# Minibinder mutations against a Brevundimonas TfoX N-terminal domain protein

The target is a TfoX N-terminal domain-containing protein from an unclassified Brevundimonas.

Target sequence: MAWDPDFGDWVQDHLSGLGRFEIKRMFGGAGALKGGAMFAILSSDTIWLKADDALAAEMAEEGSVRFEYGPPEKRRTLPYWSVPSAAMDDPEQALEWARRAVEVAFRPKPPRKRSSRP

Starting minibinder sequence: SEKKKAKKAFKAFEKKLKKLKKRGASDSEKDEVRYDTMEYLMDVGATKYFDEAEEIYEKFFKNQ

Computed backbone of the complex, before any changes:
Amino acid sequence: MAWDPDFGDWVQDHLSGLGRFEIKRMFGGAGALKGGAMFAILSSDTIWLKADDALAAEMAEEGSVRFEYGPPEKRRTLPYWSVPSAAMDDPEQALEWARRAVEVAFRPKPPRKRSSRP
Amino acid sequence: SEKKKAKKAFKAFEKKLKKLKKRGASDSEKDEVRYDTMEYLMDVGATKYFDEAEEIYEKFFKNQ
């Protein structure tokens, strides 16, 4: 599935309350970066927000799912979760989730191995 | 350094992509290699090299 630049434009507008951020193409989708830190994956017409364990638990309570890739028998994940569907229709809700994702993205720590970690 | 780690990752990435192209691999197999490489770059703080990773991928699988 090819990247749709119109989705990128929509995301820029929908999350405009964050102020300036960049969208960079990556691997059939895009990444959203603020101050050089990637806070979201933009793929499959969905915003996937970077989340620590606490934010992820709250997002899961709202029906969010974790980003998965690869063959079914060999599924891999990234610490990015789909923004709740209500936020796709409401920029104020989207902004609240996205601000927290940006805070997670700015934490100065080395990346962990791909295994699950709290 | 992240540059050194990214360069090493790109050699492995390219090698895997060459094998995938030779055997006509599925989109799922391509996705596994793409996202594994992206995850590694993120793990080592090398996200500024995403553009280079995309360029390498396009050498083997244009438009995907």
């Amino acid at each position: 599935m090819a990247w749709d630049p119109d989705f990128g434009d929509w995301v820029q507008d929908h999350l405009s309350g964050l102020g300036r951020f960049e969208i960079k193409r990556m691997f059939g989708g895009a990444g959203a970066l603020k101050g050089g830190a990637m806070f979201a994956i933009l793929s499959s017409d969905t915003i996937w927000l970077k989340a620590d364990d606490a934010l992820a638990a709250e997002m899961a309570e709202e029906g969010s799912v974790r980003f998965e890739y690869g063959p079914p028998e060999k599924r891999r994940t990234l610490p990015y979760w789909s923004v709740p569907s209500a936020a796709m229709d409401d920029p104020e809700q989207a902004l609240e989730w996205a601000r927290r994702a940006v805070e997670v993205a700015f934490r100065p720590k080395p990346p962990r191995k791909r295994s699950s970690r709290p | 350094s992240e540059k050194k780690k990214a360069k090493k990752a790109f050699k492995a990435f390219e090698k895997k992509l060459k094998k995938l192209k030779k055997r006509g691999a599925s989109d799922s197999e391509k996705d596994e290699v793409r996202y594994d490489t992206m995850e590694y770059l993120m793990d080592v703080g090398a996200t500024k090299y995403f553009d280079e990773a995309e360029e390498i991928y396009e050498k083997f699988f244009k438009n995907q």

All structures and binding outcomes described here are computed predictions, and none has been measured.

## Binder helix 2

Trial 1 makes three mutations in the binder's second helix: S28Y, E32R and D43W. The starting design cannot be placed reliably on the target, so the original residues have no assignable partners. The calculation disfavors the combination. The mutant also lacks a dependable placement, and the loss cannot be traced to either new aromatic ring or to the charge reversal.

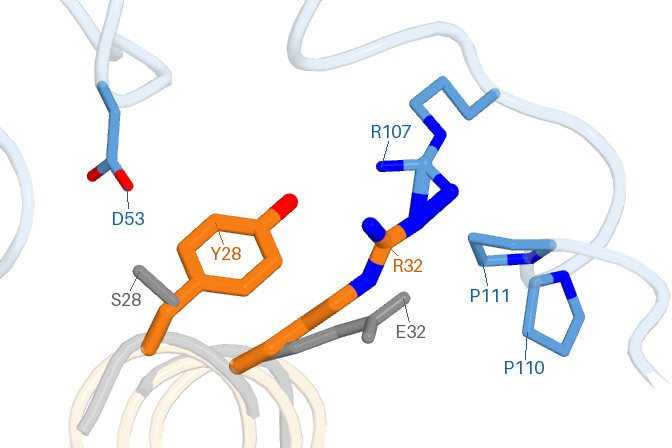
Binder mutations E32R and S28Y near target D53, R107, P110 and P111, with the old binder laid onto the new pose, old side chains in gray, new ones in orange and target residues in blue. Throughout, dashed lines are the polar contacts of just the one model drawn; some don't hold up in repeat predictions, and the text doesn't count them.

Trial 2 returns to the starting design and changes only E32, whose partners are undefined, through the charge reversal E32K. The calculation has no real preference between the two, and the mutation is dropped. The lysine does have modelled contacts, lying against target Y69, P71 and K74, but it is also close to the positive charge of target R76. Repulsion there may cancel whatever its hydrocarbon stem gains by packing.

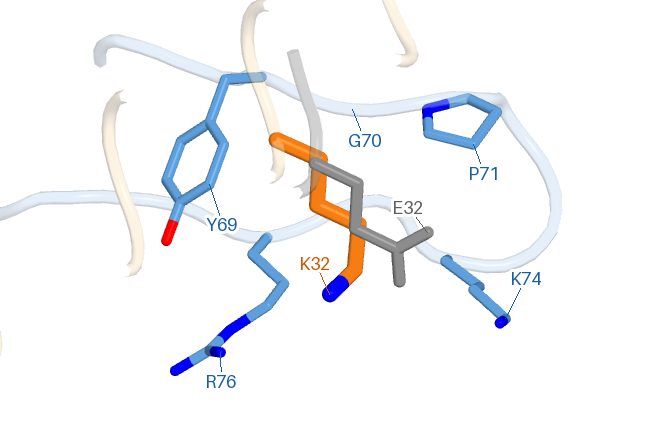
Binder E32K with target Y69, G70, P71, K74 and R76.

In trial 3, D27E lengthens an acidic side chain early in helix 2, again a residue with no known target partner. The result is essentially unchanged. Keeping the charge while adding one methylene is a small chemical step, and the binder's position remains uncertain.

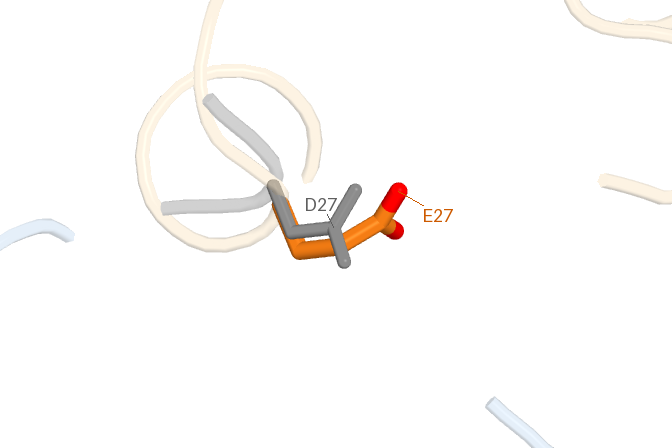
Binder D27E, with no target residue near enough to be drawn.

## Binder helices 3 and 1

Trial 4 applies E54A to helix 3, removing a carboxylate that has no established contact in the starting design. This is neither favored nor disfavored. Alanine generally suits a helix, but the complex stays unresolved, so the tie says little about what this position could contribute at an interface.

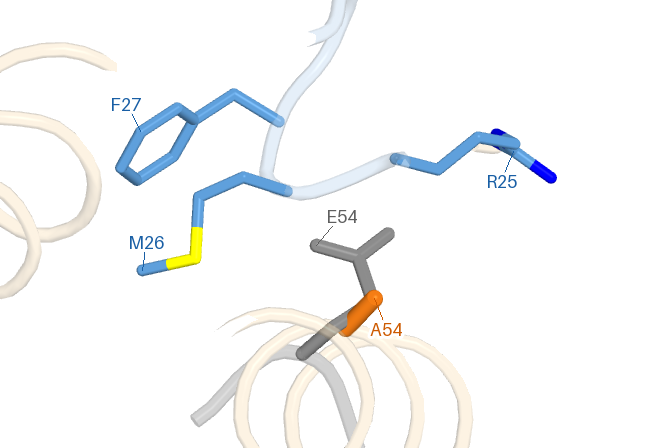
Binder E54A with target R25, M26 and F27.

Trial 5 moves to helix 1, where F13M exchanges a rigid aromatic ring, with no assigned target contact, for a flexible hydrophobic chain. The mutation is disfavored by the calculation. No trustworthy binding mode emerges to explain why, although the ring may help hold the binder's helices together.

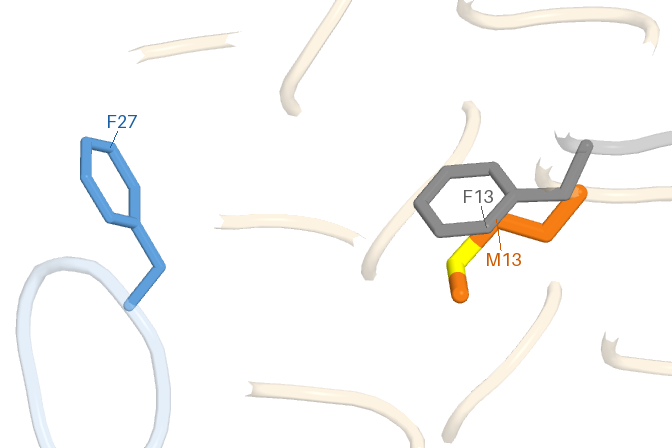
Binder F13M with target F27.

## Helix 2 and the binder's loops

In trial 6, V44I adds a carbon to a branched residue at the end of helix 2, whose position relative to the target is unknown. The calculation is indifferent to the swap. The two side chains are chemically close, and neither gives a well-defined complex.

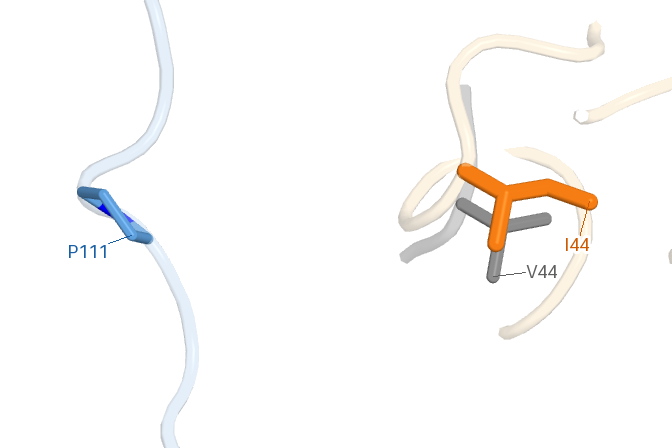
Binder V44I with target P111.

Trial 7 tests Y35H in the middle of helix 2, where the tyrosine's partners are likewise undetermined. The starting design is favored over this mutant. Histidine offers a smaller, more polar ring, which could be a poorer packing surface, but there are no reliable contacts against which to check that idea.

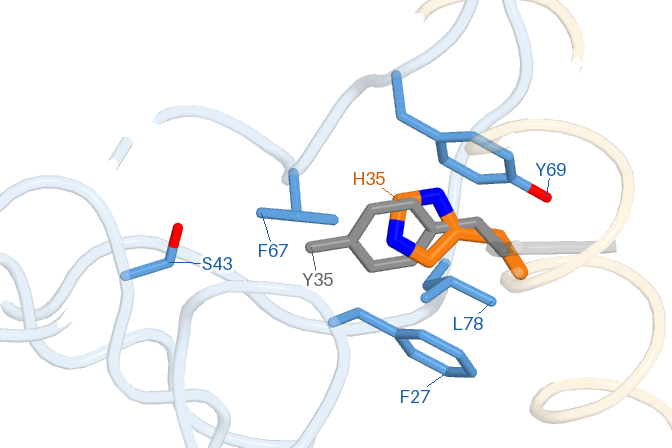
Binder Y35H with target F27, S43, F67, Y69 and L78.

Trial 8 makes D31F one helical turn earlier, replacing a small acid that has no assigned contacts with a large hydrophobic ring. The calculation disfavors it. The binder still does not settle on a site, so the extra nonpolar surface yields no identifiable interaction.

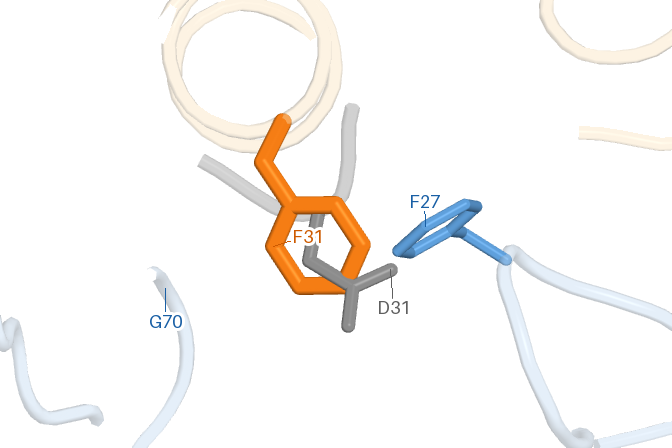
Binder D31F with target F27 and G70.

Trial 9 combines Y35M and E39Q in helix 2 with Q64V at the binder's C terminus. None of the original residues has a dependable target contact. As a set, the mutations are disfavored, and the placement remains unclear. Both designs lacking Y35 have now fared worse, which hints that the tyrosine is useful, though either of the other mutations could be responsible here.

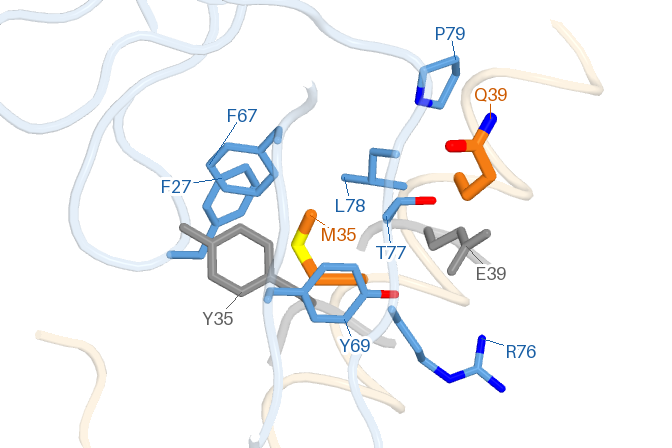
Binder Y35M and E39Q with target F27, F67, Y69, R76, T77, L78 and P79.

Trial 10 introduces R34K and Y40R in helix 2 and T47G in the following loop, all at positions with no defined partners. The calculation rates the mutant about level with the starting design, which remains the best design so far. Binder K34 rests against target F27, R40 finds no lasting partner, and G47 only grazes target K24, L33 and G36. These contacts may be too sparse to help, or the three mutations may offset one another.

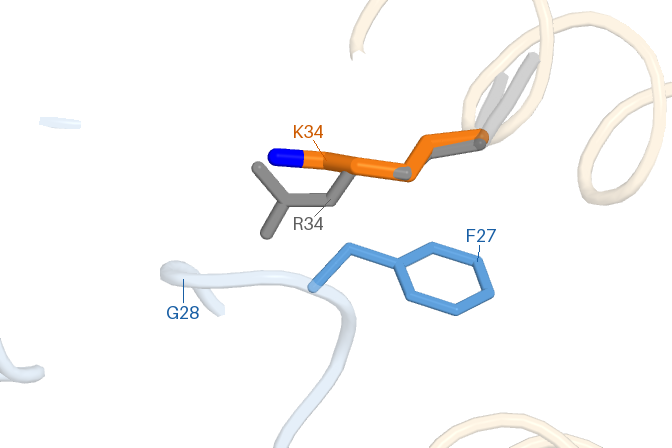
Binder R34K with target F27 and G28.

## The length of helix 2

Trial 11 makes S28A, E32V and M42N, spanning helix 2 of the starting design, where none of the three old residues can be paired with the target. The calculation strongly favors this combination, and it becomes the best design so far. Binder A28 sits against target G70 and P71, and V32 against target R76. At the far end of the helix, N42 contacts target M38 and forms a hydrogen bond with target Y80.

A plausible reading is that small nonpolar side chains let one end of the helix approach the target's glycine-proline loop, while a compact amide secures the other end. Because the mutations arrive together, none can be credited individually.

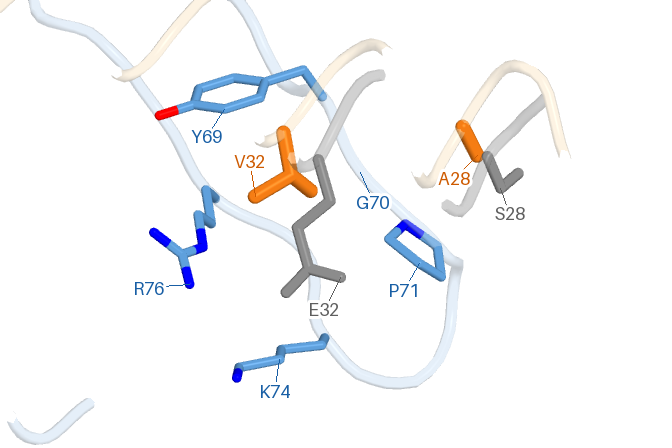
Binder E32V and S28A with target Y69, G70, P71, K74 and R76.

Trial 12 builds on that design with N42W, replacing the asparagine that touches target M38 and hydrogen bonds to target Y80. This is heavily disfavored, and N42 is kept. With tryptophan, the binder no longer has a reliable placement. The indole is probably too bulky for the site and cannot reproduce the amide's hydrogen-bonding geometry. The original methionine, also larger and less polar than asparagine, likewise belonged to an unresolved complex, though that design differed elsewhere too.

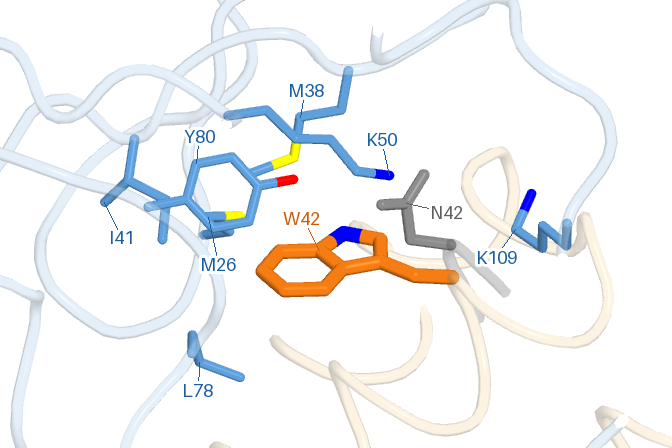
Binder N42W with target M26, M38, I41, K50, L78, Y80 and K109.

In trial 13, the binder's M38 receives the mutation M38R. This methionine lies against target M26, F27 and the target's own M38. The calculation disfavors arginine here. The new side chain still reaches target M26 and F27 but loses target M38. Elsewhere, binder E54 gains contact with target F27, while binder D51 loses a salt bridge to target K24. The likely difficulty is that a charged group, which needs water or polar partners, is placed in a hydrophobic patch well suited to methionine.

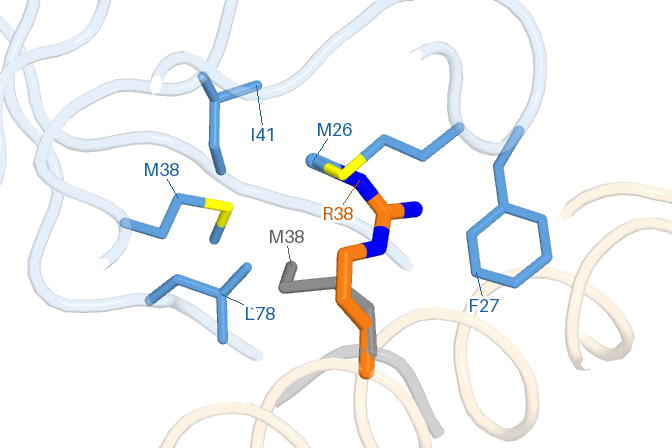
Binder M38R with target M26, F27, M38, I41 and L78.

Trial 14 uses R34A to shorten an arginine that leans on target F27. The calculation finds little to choose between them, so the arginine stays. Alanine still touches F27, and contacts appear between binder D36 and target R76, binder F50 and target L33, and binder Y57 and target F27. Alanine and arginine both reach the ring, as lysine did in trial 10, suggesting that this contact depends more on the helix being close than on a positive charge.

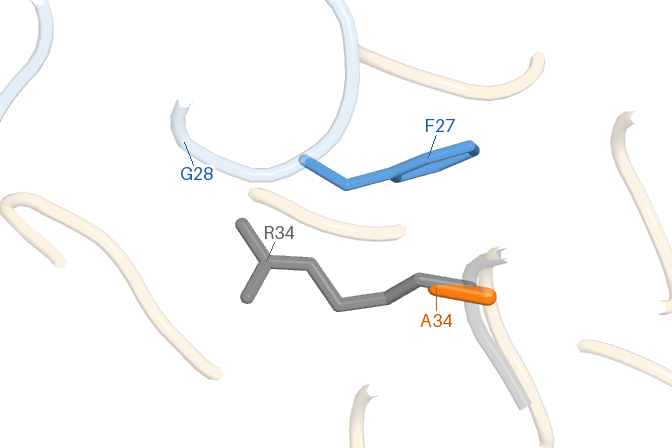
Binder R34A with target F27 and G28.

Trial 15 revisits D31F, now in the design from trial 11, where the aspartate makes only a glancing contact with target Y69. The mutation is disfavored by a wide margin, and the binding mode becomes uncertain again. A phenyl ring may crowd the helix where it approaches the target, or draw the binder toward competing placements. Phenylalanine has now lost in both backgrounds, so a lightly engaged residue beside a target aromatic is not necessarily an opening for a larger one.

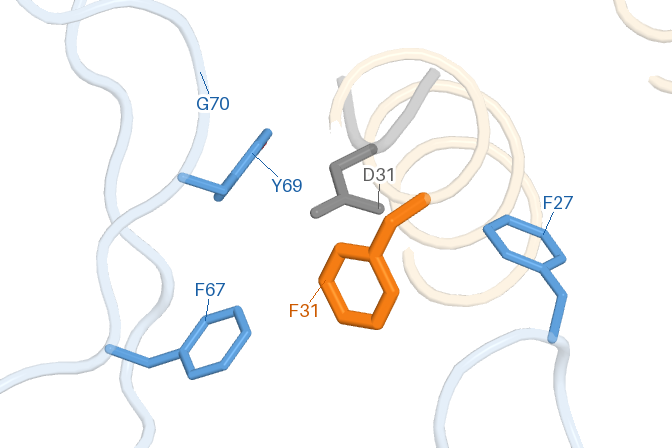
Binder D31F with target F27, F67, Y69 and G70.

Trial 16 makes V32A, trimming the valine that contacts target R76. The calculation favors neither version, and valine is retained. Alanine touches target Y69 instead. Binder E39 gains a salt bridge to target K50 and both packs against and hydrogen bonds to target Y80, while binder E54 loses its hydrogen bond to the backbone of target F27. These shifts may roughly balance. Valine's branching therefore seems dispensable, and since E32K was also neutral in the starting design, position 32 appears fairly tolerant.

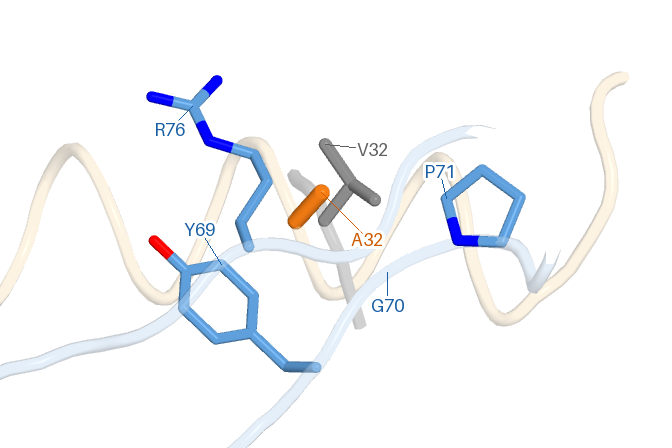
Binder V32A with target Y69, G70, P71 and R76.

## The flanking helices

Trial 17 makes Y57K in helix 3, where the tyrosine has no persistent contact with the target. Lysine is favored by the calculation, and this mutant becomes the best design so far. K57 lies against target F27, which also gains contacts from binder L17 and K30, and binder T37 now meets target M26. Binder Y35 loses target L78, and binder M38 loses target F27. The flexible lysine may let the target's phenyl ring settle more fully among the binder's helices, lining it with a hydrocarbon stem while the amine remains free to face water.

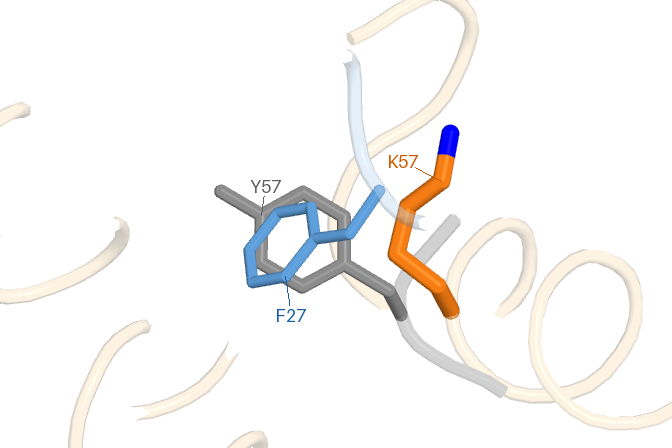
Binder Y57K with target F27.

Trial 18 adds A12K to that design, at a helix 1 position where alanine has no consistent target partner. The calculation favors this mutation, and it is kept. The lysine only brushes R117 and P118 at the target's C terminus, while binder D31 now packs against target Y69 and binder V33 against target F27. So slight a direct contact, involving another positive residue, does not readily explain the gain. A small adjustment of the whole binder is one possibility.

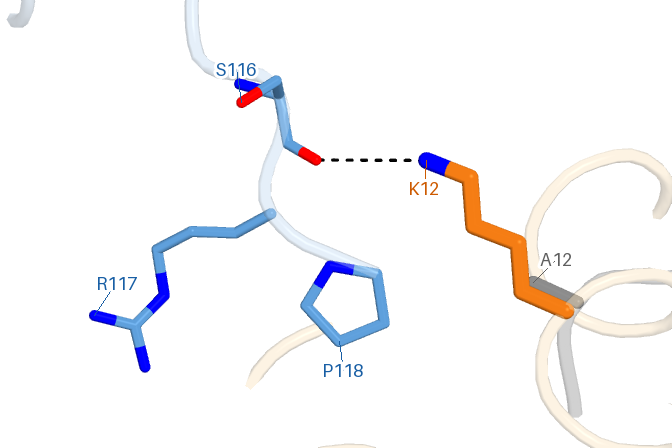
Binder A12K with target S116, R117 and P118.

## The assembled interface

The best design overall carries A12K, S28A, E32V, M42N and Y57K. The calculation favors it greatly over the starting design and gives it a well-defined interface.

Final minibinder sequence: SEKKKAKKAFKKFEKKLKKLKKRGASDAEKDVVRYDTMEYLNDVGATKYFDEAEEIKEKFFKNQ

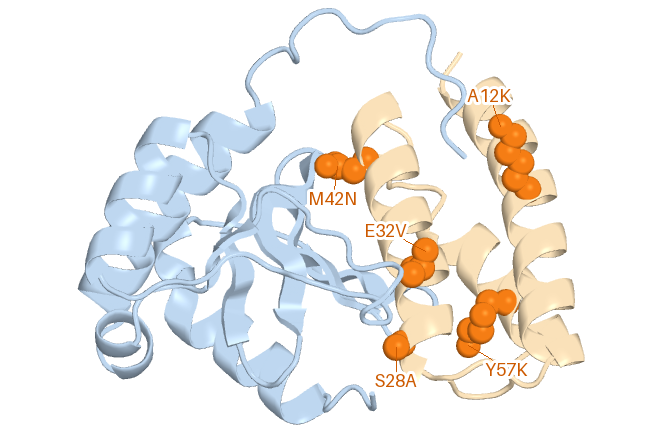
The final complex, with the target in pale blue, the binder in pale orange and side chains that differ from the start as orange spheres.

The predictions favor a binder that surrounds target F27 and the neighboring M26 with nonpolar surface. Binder F13, L17, L20, V33 and F61 meet the F27 ring, as do K30, R34 and K57, whose long stems can serve the same purpose. Binder M38 and F50 each cover both target methionines, M26 and M38, with T37 and A53 adding to the contact on M26. Hydrogen bonds from binder R34, E54 and Q64 engage the backbone of target F27 and G28, although R34 can become alanine at no evident predicted cost.

Along helix 2, the favored design has small nonpolar residues at 28 and 32 against the target's loop from G70 to R76, and an aromatic Y35 against target I41, F67 and Y69. Binder N42 supplies a compact amide that, in the final model, hydrogen bonds to the backbone of target M38, and binder T47 does the same with target G36. Acidic residues complement the polar rim: binder D36 pairs with target R76 and Y69, E39 with target Y80, and D43 with target K109 and R112. Many of these roles rest on the modelled structure alone, without a single mutation to test them.

The predictions argue most strongly against large aromatic residues at binder positions 31 and 42, and also against arginine in the hydrophobic site at 38. Replacing F13 with methionine or Y35 with histidine is disfavored too, though only the starting design was tested. What they favor is close nonpolar packing around target M26 and F27, modest side chains at binder positions 28, 31 and 42, and acidic partners for the target's nearby basic residues.